The target is arsenate reductase (glutaredoxin) from Gammaproteobacteria.

Target sequence: MCLINIYHNPKCSKSRKTLEILRKKKKKPKVIHYLIETPKDFELIRIANMLNKKVSEIVRVKDISIERERLLLSMDNYSISRWLSDNPKYIERPIVINHKKNKAVICRPPEKVLEVL

Starting minibinder sequence: SVESMSPLEKAEYMDEYPKPYLRGVLPEEVMRAFGFEDEEDKRDLRKEYRELEREDRREGRPFNQ

A model of the two together, with the target as the first chain:
């Protein structure tokens, strides 16, 4: 049974480097291509909780308009999670969850994955 | 061919071949074939190409083997 999940985008350099670190450590993570198999709103809330973050803090803000950012700030946690589930390109990546340790991390930089191994 | 692959097939291809797709083609061809749209992703891919080329020259290998 695989106890490590990586929410992965193969186009993202940091996501690829994180997966490489996991493989070199012989971890054999479950790779979740979240743009294709997108987490549900309740899953995003659980992920954010494991990260010790609000859902708003896992939104990729660098490519988001100032108007949309203001709208997100007025929304509650559940409404943001539903929006992210419908718009998964805005999910920050990669996210690694170690279910055995009940710990999660956003691996930016990729070496942060070591914190949850 | 890569362009005929489904989105999931493309993702899985990139997971299994993280370096060969960089060495066999130009970065712009990879971006087109796999549908790169995010500017950070494009910039980072070009940087990876430069790093691979520099590594190959340091080790005496021609780039694009």
């Amino acid at each position: 049974m695989c106890l490590i999940n990586i929410y992965h985008n193969p186009k993202c350099s940091k996501s690829r480097k994180t997966l490489e670190i996991l493989r070199k450590k012989k971890k054999k993570p479950k790779v979740i291509h979240y743009l294709i198999e997108t987490p549900k709103d309740f899953e995003l809330i659980r992920i954010a909780n494991m990260l010790n973050k609000k859902v708003s803090e896992i939104v990729r803000v660098k490519d988001i308009s100032i108007e949309r950012e203001r709208l997100l700030l007025s929304m509650d946690n559940y409404s943001i999670s539903r929006w992210l589930s419908d718009n998964p390109k805005y999910i920050e990546r990669p996210i690694v969850i170690n279910h055995k340790k009940n710990k999660a991390v956003i691996c930016r930089p990729p070496e942060k994955v070591l914190e949850v191994l | 061919s890569v362009e005929s692959m489904s989105p999931l097939e493309k993702a899985e291809y990139m997971d299994e071949y993280p370096k060969p797709y960089l060495r066999g083609v130009l970065p712009e061809e990879v971006m087109r074939a796999f549908g790169f749209e995010d500017e950070e992703d494009k910039r980072d891919l070009r940087k990876e190409y430069r790093e691979l080329e520099r590594e190959d020259r340091r080790e005496g290998r021609p780039f694009n083997q």

All structures and outcomes described here are computed predictions, plausible but not verified by measurement.

## Round 1: Glu12 to Asp, Phe34 to Leu

In this variant, the binder's predicted hold on the target is weaker than that of its parent, the starting design. Binder position 12 still grazes target His33, and position 34 keeps its backbone hydrogen bond to target Lys11. These contacts do not explain the loss, and the parent stays.

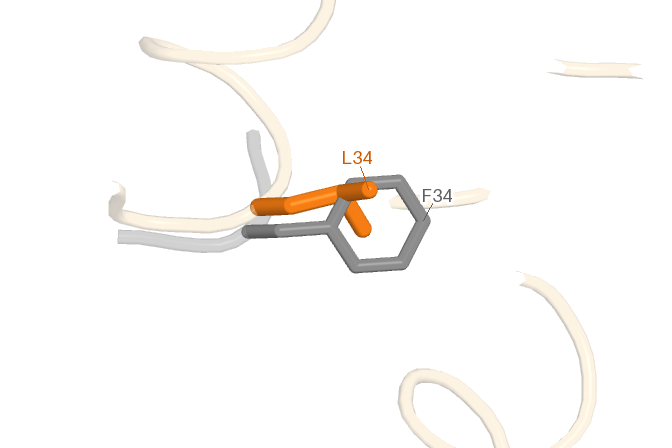
Phe34 to Leu, with the old side chain gray and the new orange; target residues, blue in close-ups, are too distant to appear. In every panel, a dashed line is a polar contact in that particular model; a bond that most other predictions lack is treated as absent in the text.

## Round 2: Glu12 to Lys, Glu48 to Tyr

This variant, set against the parent, is a weaker binder in the model and is discarded. Binder Glu48, in helix 3, hydrogen-bonds to target Ser13 and forms a salt bridge with target Arg16. Tyrosine keeps neither, which may outweigh contacts gained elsewhere, although binder Lys12, still grazing target His33, could share the blame.

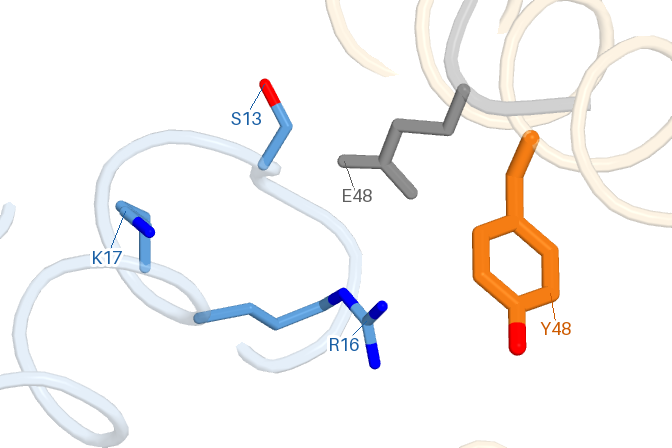
Glu48 to Tyr, beside target Ser13, Arg16 and Lys17.

## Round 3: Ala11 to Met, Asp41 to Pro

With these mutations introduced, predicted affinity falls sharply, so the parent stays. Binder Ala11 rests against target His33, while binder Asp41 lies against target Lys11 and pairs with target Arg93. The variant cannot be placed reliably. Methionine may crowd a small space, and proline removes a charge and may distort helix 3.

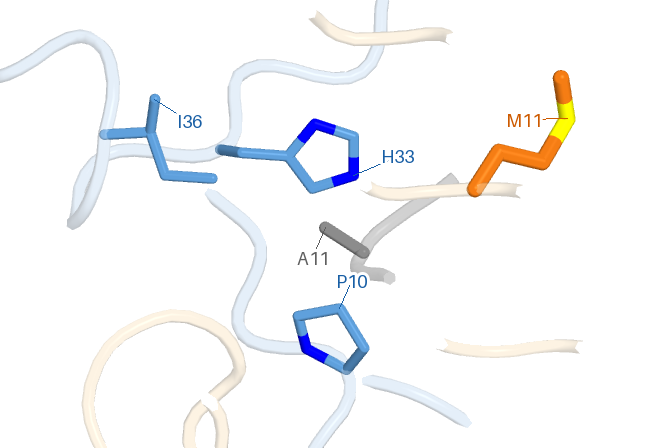
Ala11 to Met, overlaid on the parent's pose near target Pro10, His33 and Ile36.

## Round 4: Tyr17 to Asn, Asp56 to Ala

For this pair, predicted binding gets better, and the variant becomes the parent. Neither binder position, in helices 1 and 3 respectively, touches the target consistently before or after, so direct contacts do not explain the gain.

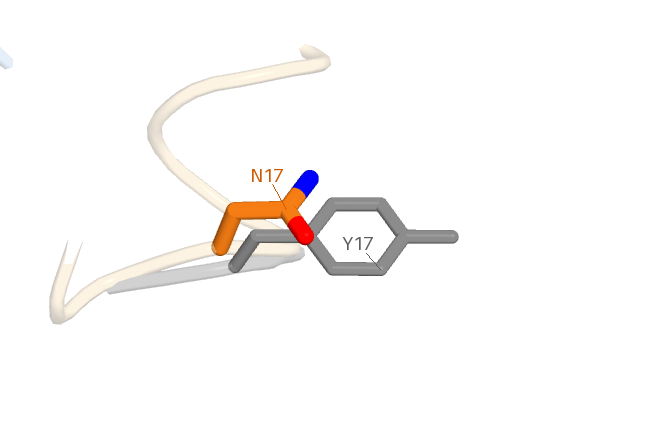
Tyr17 to Asn, with no target residue near enough to show.

## Round 5: Met14 to Trp, Asp15 to Gln

Grafting these helix 1 mutations onto the parent loosens its predicted grip, and both are dropped. Binder Met14 lies against target Pro10 and Lys11, whereas tryptophan trades Lys11 for target Arg16. Binder Gln15 keeps the hydrogen bond to target His33 and touches target Val31, but loses aspartate's bond to target His8. Either rearrangement could be costly.

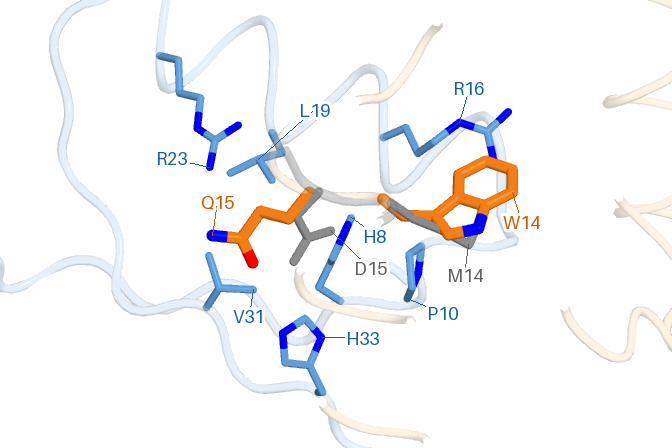
Met14 to Trp and Asp15 to Gln, near target His8, Pro10, Arg16, Val31 and His33.

## Round 6: Glu40 to Asp, Asp41 to Tyr

In this variant, the modelled hold is far weaker, with no dependable placement, and the parent stays. Binder Glu40 forms salt bridges with target Lys14, Arg60, Lys62 and Arg108, and binder Asp41 with target Arg93. A shorter acid beside a bulky, neutral ring probably fits this positive patch poorly.

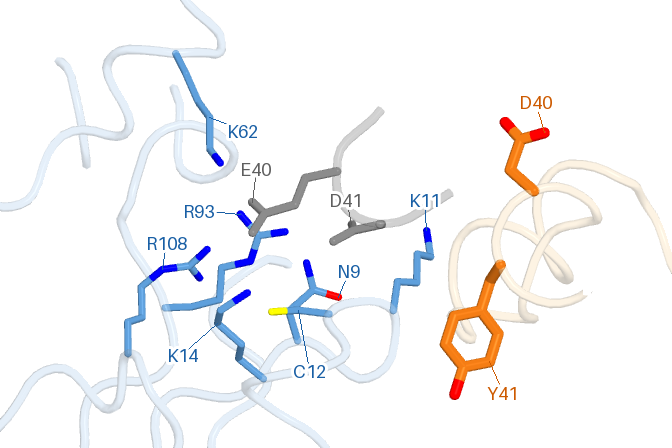
Glu40 to Asp and Asp41 to Tyr, overlaid on the parent's pose near target Lys11, Lys14, Lys62, Arg93 and Arg108.

## Round 7: Leu8 to Ile, Asp38 to Leu

Set against the parent, this variant is predicted to be a much weaker binder and is discarded. Binder Leu8 contacts target Ile36, and binder Asp38, in a loop, pairs with target Arg60. The variant's placement is uncertain, but leucine may suit the charged surroundings of position 38 poorly, and branching near the backbone may make isoleucine awkward in helix 1.

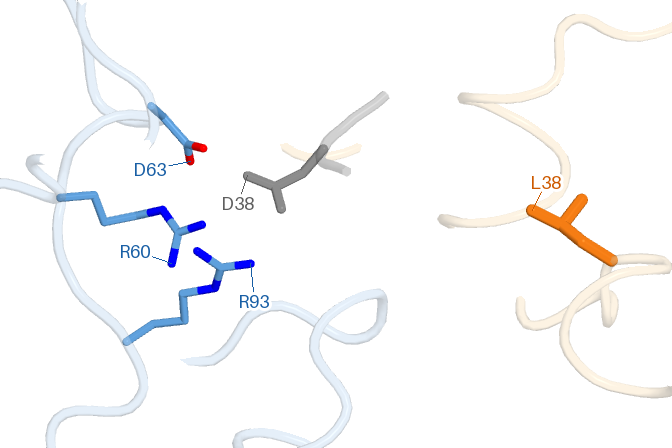
Asp38 to Leu, overlaid on the parent's pose near target Arg60, Asp63 and Arg93.

## Round 8: Glu16 to Ile, Leu45 to Phe

With these mutations introduced, computed affinity falls, and neither is kept. Binder Glu16 forms a salt bridge with target Arg23 that isoleucine cannot replace. Binder position 45 only brushes target Arg16 either way, making the lost charge pair the likelier cause.

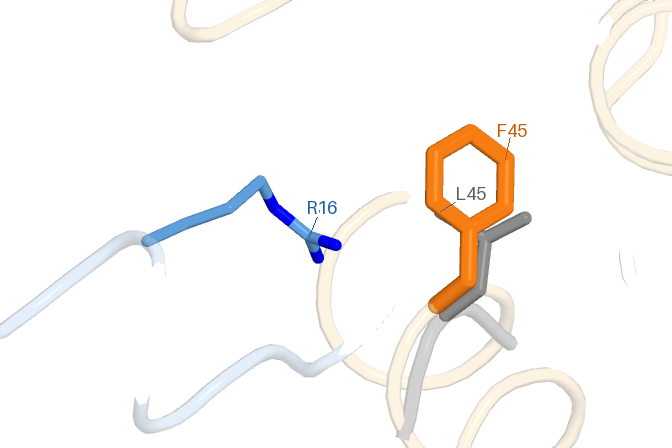
Leu45 to Phe, beside target Arg16.

## Round 9: Pro18 to Leu, Pro20 to Ala

When it comes to these mutations, predicted binding gets better, and both pass into the parent. Binder Leu18 settles against target Arg16, where proline made no lasting contact. Binder Ala20 does not engage the target, and binder Asp15 loses its backbone hydrogen bond to target Arg23. The gain may reflect the new packing, a steadier helix 1 without these prolines, or both.

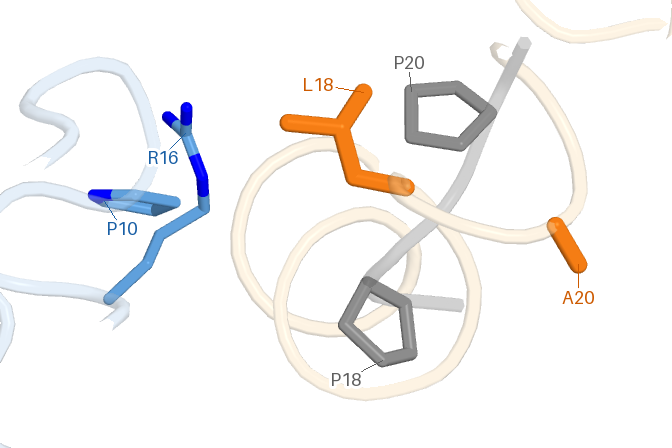
Pro18 to Leu and Pro20 to Ala, with target Pro10 and Arg16.

## Round 10: Gly24 to Ser, Leu26 to Gly

Grafting this pair onto the parent improves its predicted grip, and both are carried forward. Neither binder position has a persistent target contact before or after. The end of helix 1 and the following loop may adopt a more favorable shape, but the contacts offer no explanation.

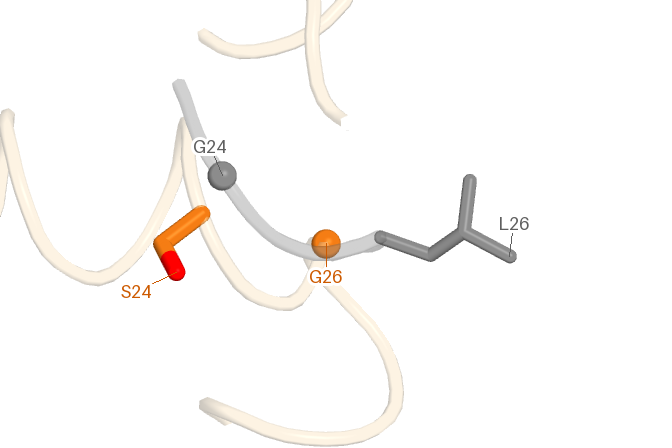
Gly24 to Ser and Leu26 to Gly, with no target residue near enough to show.

## Round 11: Glu16 to Arg, Gly35 to Leu

In this variant, the predicted hold is far weaker, so the parent stays. Reversing the charge at binder position 16 removes the salt bridge to target Arg23. Target Lys11 also loses its backbone hydrogen bonds with binder positions 34 and 35 and its contact with binder Phe36, leaning on Phe34 instead. Leucine plausibly reshapes the loop, though both mutations may contribute.

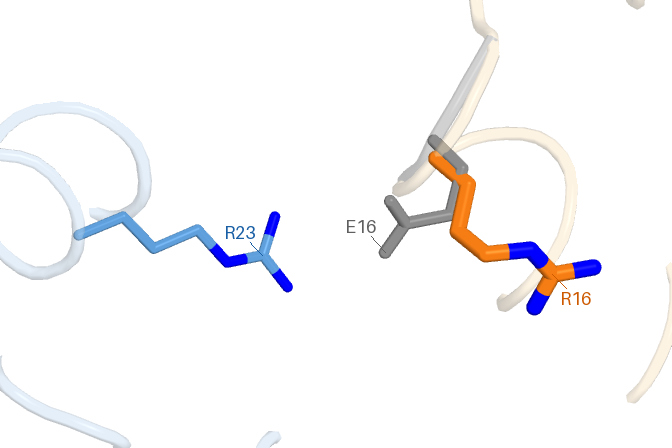
Glu16 to Arg, beside target Arg23.

## Round 12: Leu18 to Phe, Phe34 to Tyr

Compared with the parent, this variant is a far weaker binder in the model and is discarded. Binder position 18 still meets target Arg16, and position 34 retains its backbone bond to target Lys11. Binder Met14 leaves target Lys11, while binder Lys19 gains a salt bridge to target Glu20. These modest shifts do not explain so large a loss.

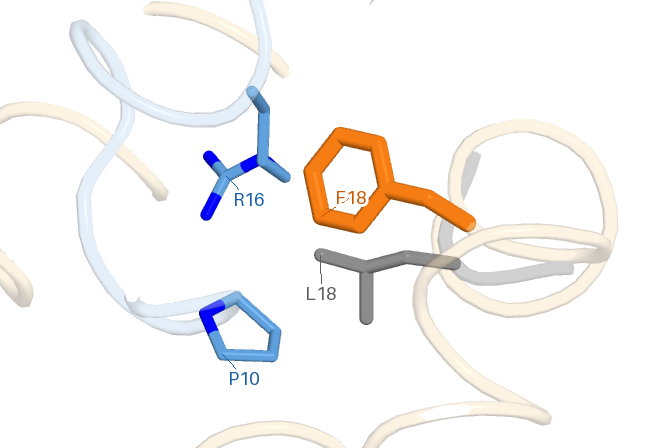
Leu18 to Phe, beside target Pro10 and Arg16.

## Round 13: Gly35 to Ala, Glu40 to Gln

With these mutations introduced, predicted affinity holds roughly steady, and the parent is retained. Binder Ala35 preserves the backbone bond to target Lys11 that leucine lost, suggesting that a small side chain fits. Binder Gln40 gives up glutamate's salt bridges and only skims target Lys62. Those bridges may be dispensable, or offset by binder Lys19 pairing with target Glu20.

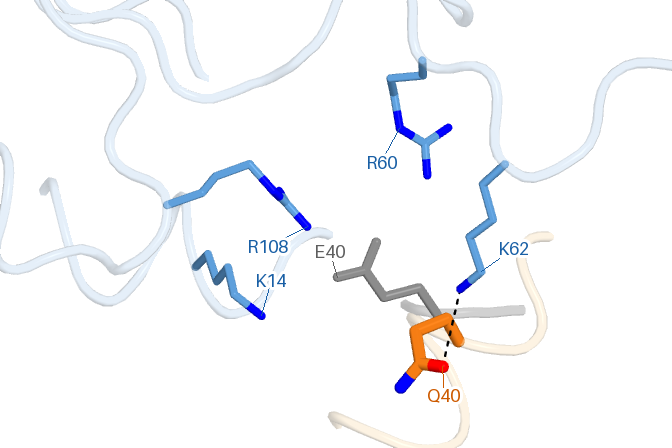
Glu40 to Gln, among target Lys14, Arg60, Lys62 and Arg108.

## Round 14: Leu18 to Tyr, Phe34 to Gln

For this pair, modelled binding stays about where it was, and the parent is unchanged. Binder Tyr18 still lies against target Arg16, and binder Gln34 keeps the backbone bond to target Lys11, which needs no aromatic ring. Among other shifts, binder Met14 again leaves target Lys11, so that change alone is unlikely to explain round 12.

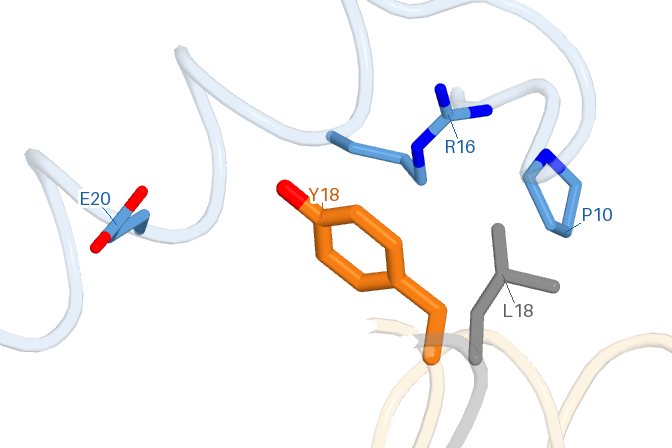
Leu18 to Tyr, beside target Pro10, Arg16 and Glu20.

## Round 15: Met14 to Leu, Leu18 to Asp

Grafting these mutations onto the parent greatly loosens its predicted grip, and both are dropped. Binder Leu14 reaches target Pro10 but no longer Lys11. Binder Asp18 keeps contact with target Arg16 and even adds a salt bridge to it. Reduced nonpolar packing, or aspartate's poor helix-forming tendency, may outweigh that attraction.

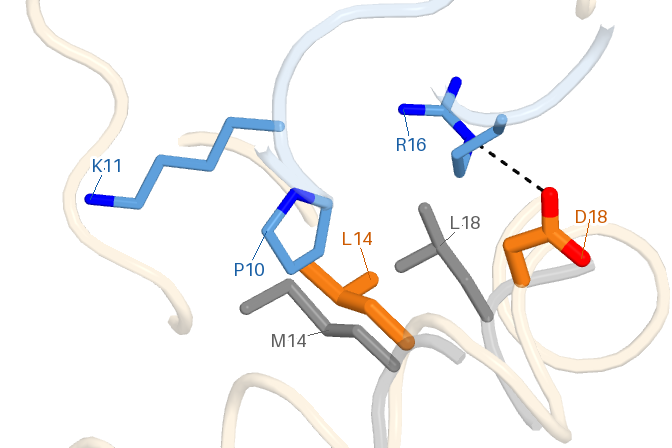
Met14 to Leu and Leu18 to Asp, with target Pro10, Lys11 and Arg16.

## Round 16: Glu12 to His, Phe36 to Glu

In this variant, the expected hold is far weaker, no reliable complex emerges, and the parent stays. Binder Glu12 only grazes target His33, whereas binder Phe36 rests against target Lys11. The lysine's hydrocarbon stem may need a nonpolar neighbor more than another acid. However, every variant so far that replaces Glu12 also fares worse, so that mutation cannot be excused.

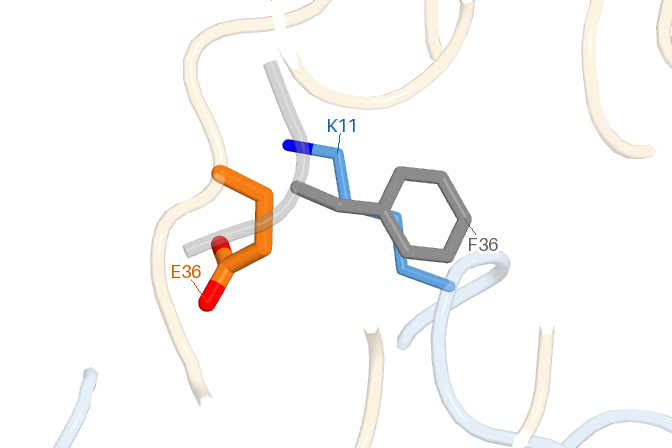
Phe36 to Glu, beside target Lys11.

## Round 17: Leu18 to Trp, Asp38 to Lys

Set against the parent, this variant is predicted to be a roughly equivalent binder and is not adopted. Binder Trp18 maintains contact with target Arg16. Binder Asp38 pairs with target Arg60 but sits near the like-charged target Asp63; lysine instead pairs with Asp63 and approaches target Arg60 and Arg93. Either charge meets both attraction and repulsion, which may explain the tie despite shifts elsewhere.

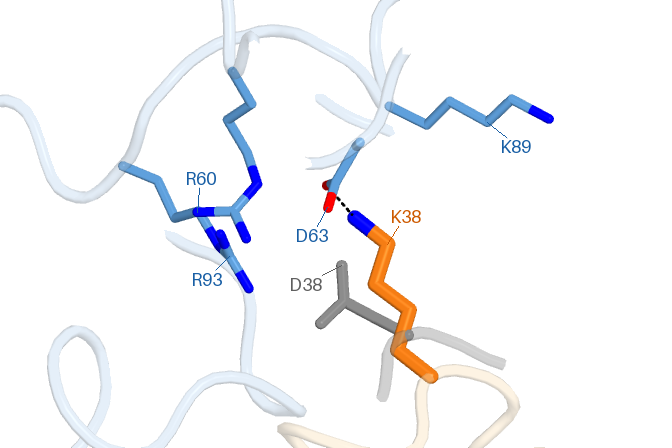
Asp38 to Lys, among target Arg60, Asp63, Lys89 and Arg93.

## The final design

The best design comes from round 10 and is predicted to bind far better than the start, with a confidently modelled interface. It carries Tyr17 to Asn, Pro18 to Leu, Pro20 to Ala, Gly24 to Ser, Leu26 to Gly and Asp56 to Ala.

Final sequence: SVESMSPLEKAEYMDENLKAYLRSVGPEEVMRAFGFEDEEDKRDLRKEYRELEREARREGRPFNQ

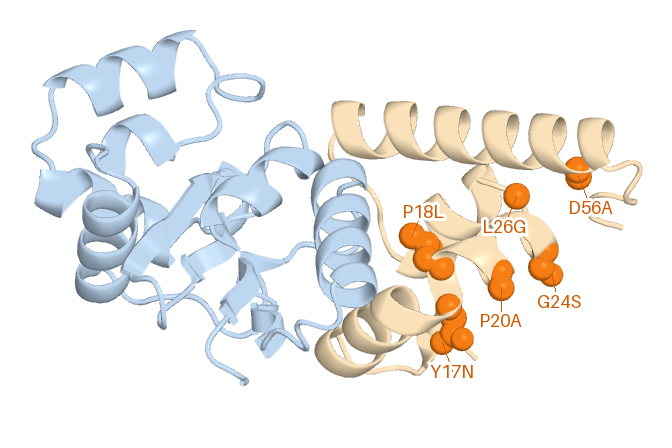
The final complex, with the target pale blue, the binder pale orange and side chains that differ from the start as orange spheres.

## What the target wants

Because mutations come in pairs, individual preferences are inferred. Along binder helix 1, the predictions favor nonpolar Pro7 and Leu8 against target Ile36, a small Ala11 against target His33, and Met14 against target Pro10 and Lys11. They favor Asp15 for target His8 and His33, Glu16 for target Arg23, and Leu18 for target Arg16, where tyrosine or tryptophan also appears tolerable.

Around target Lys11, they favor backbone bonds from binder positions 34 and 35, a small residue at 35, and Phe36. In binder helix 3, acidic Asp41 and Glu48 complement target Arg93 and Arg16. Binder position 40 appears to tolerate glutamine, and position 38 either charge.

The predictions also reward changes away from the contacts, since only one retained mutation adds a direct interaction. They argue against proline within the helices, bulk at binder positions 11, 35 and 41, leucine at 38, and acids replacing the nonpolar side chains at 18 and 36, even beside a positive target residue.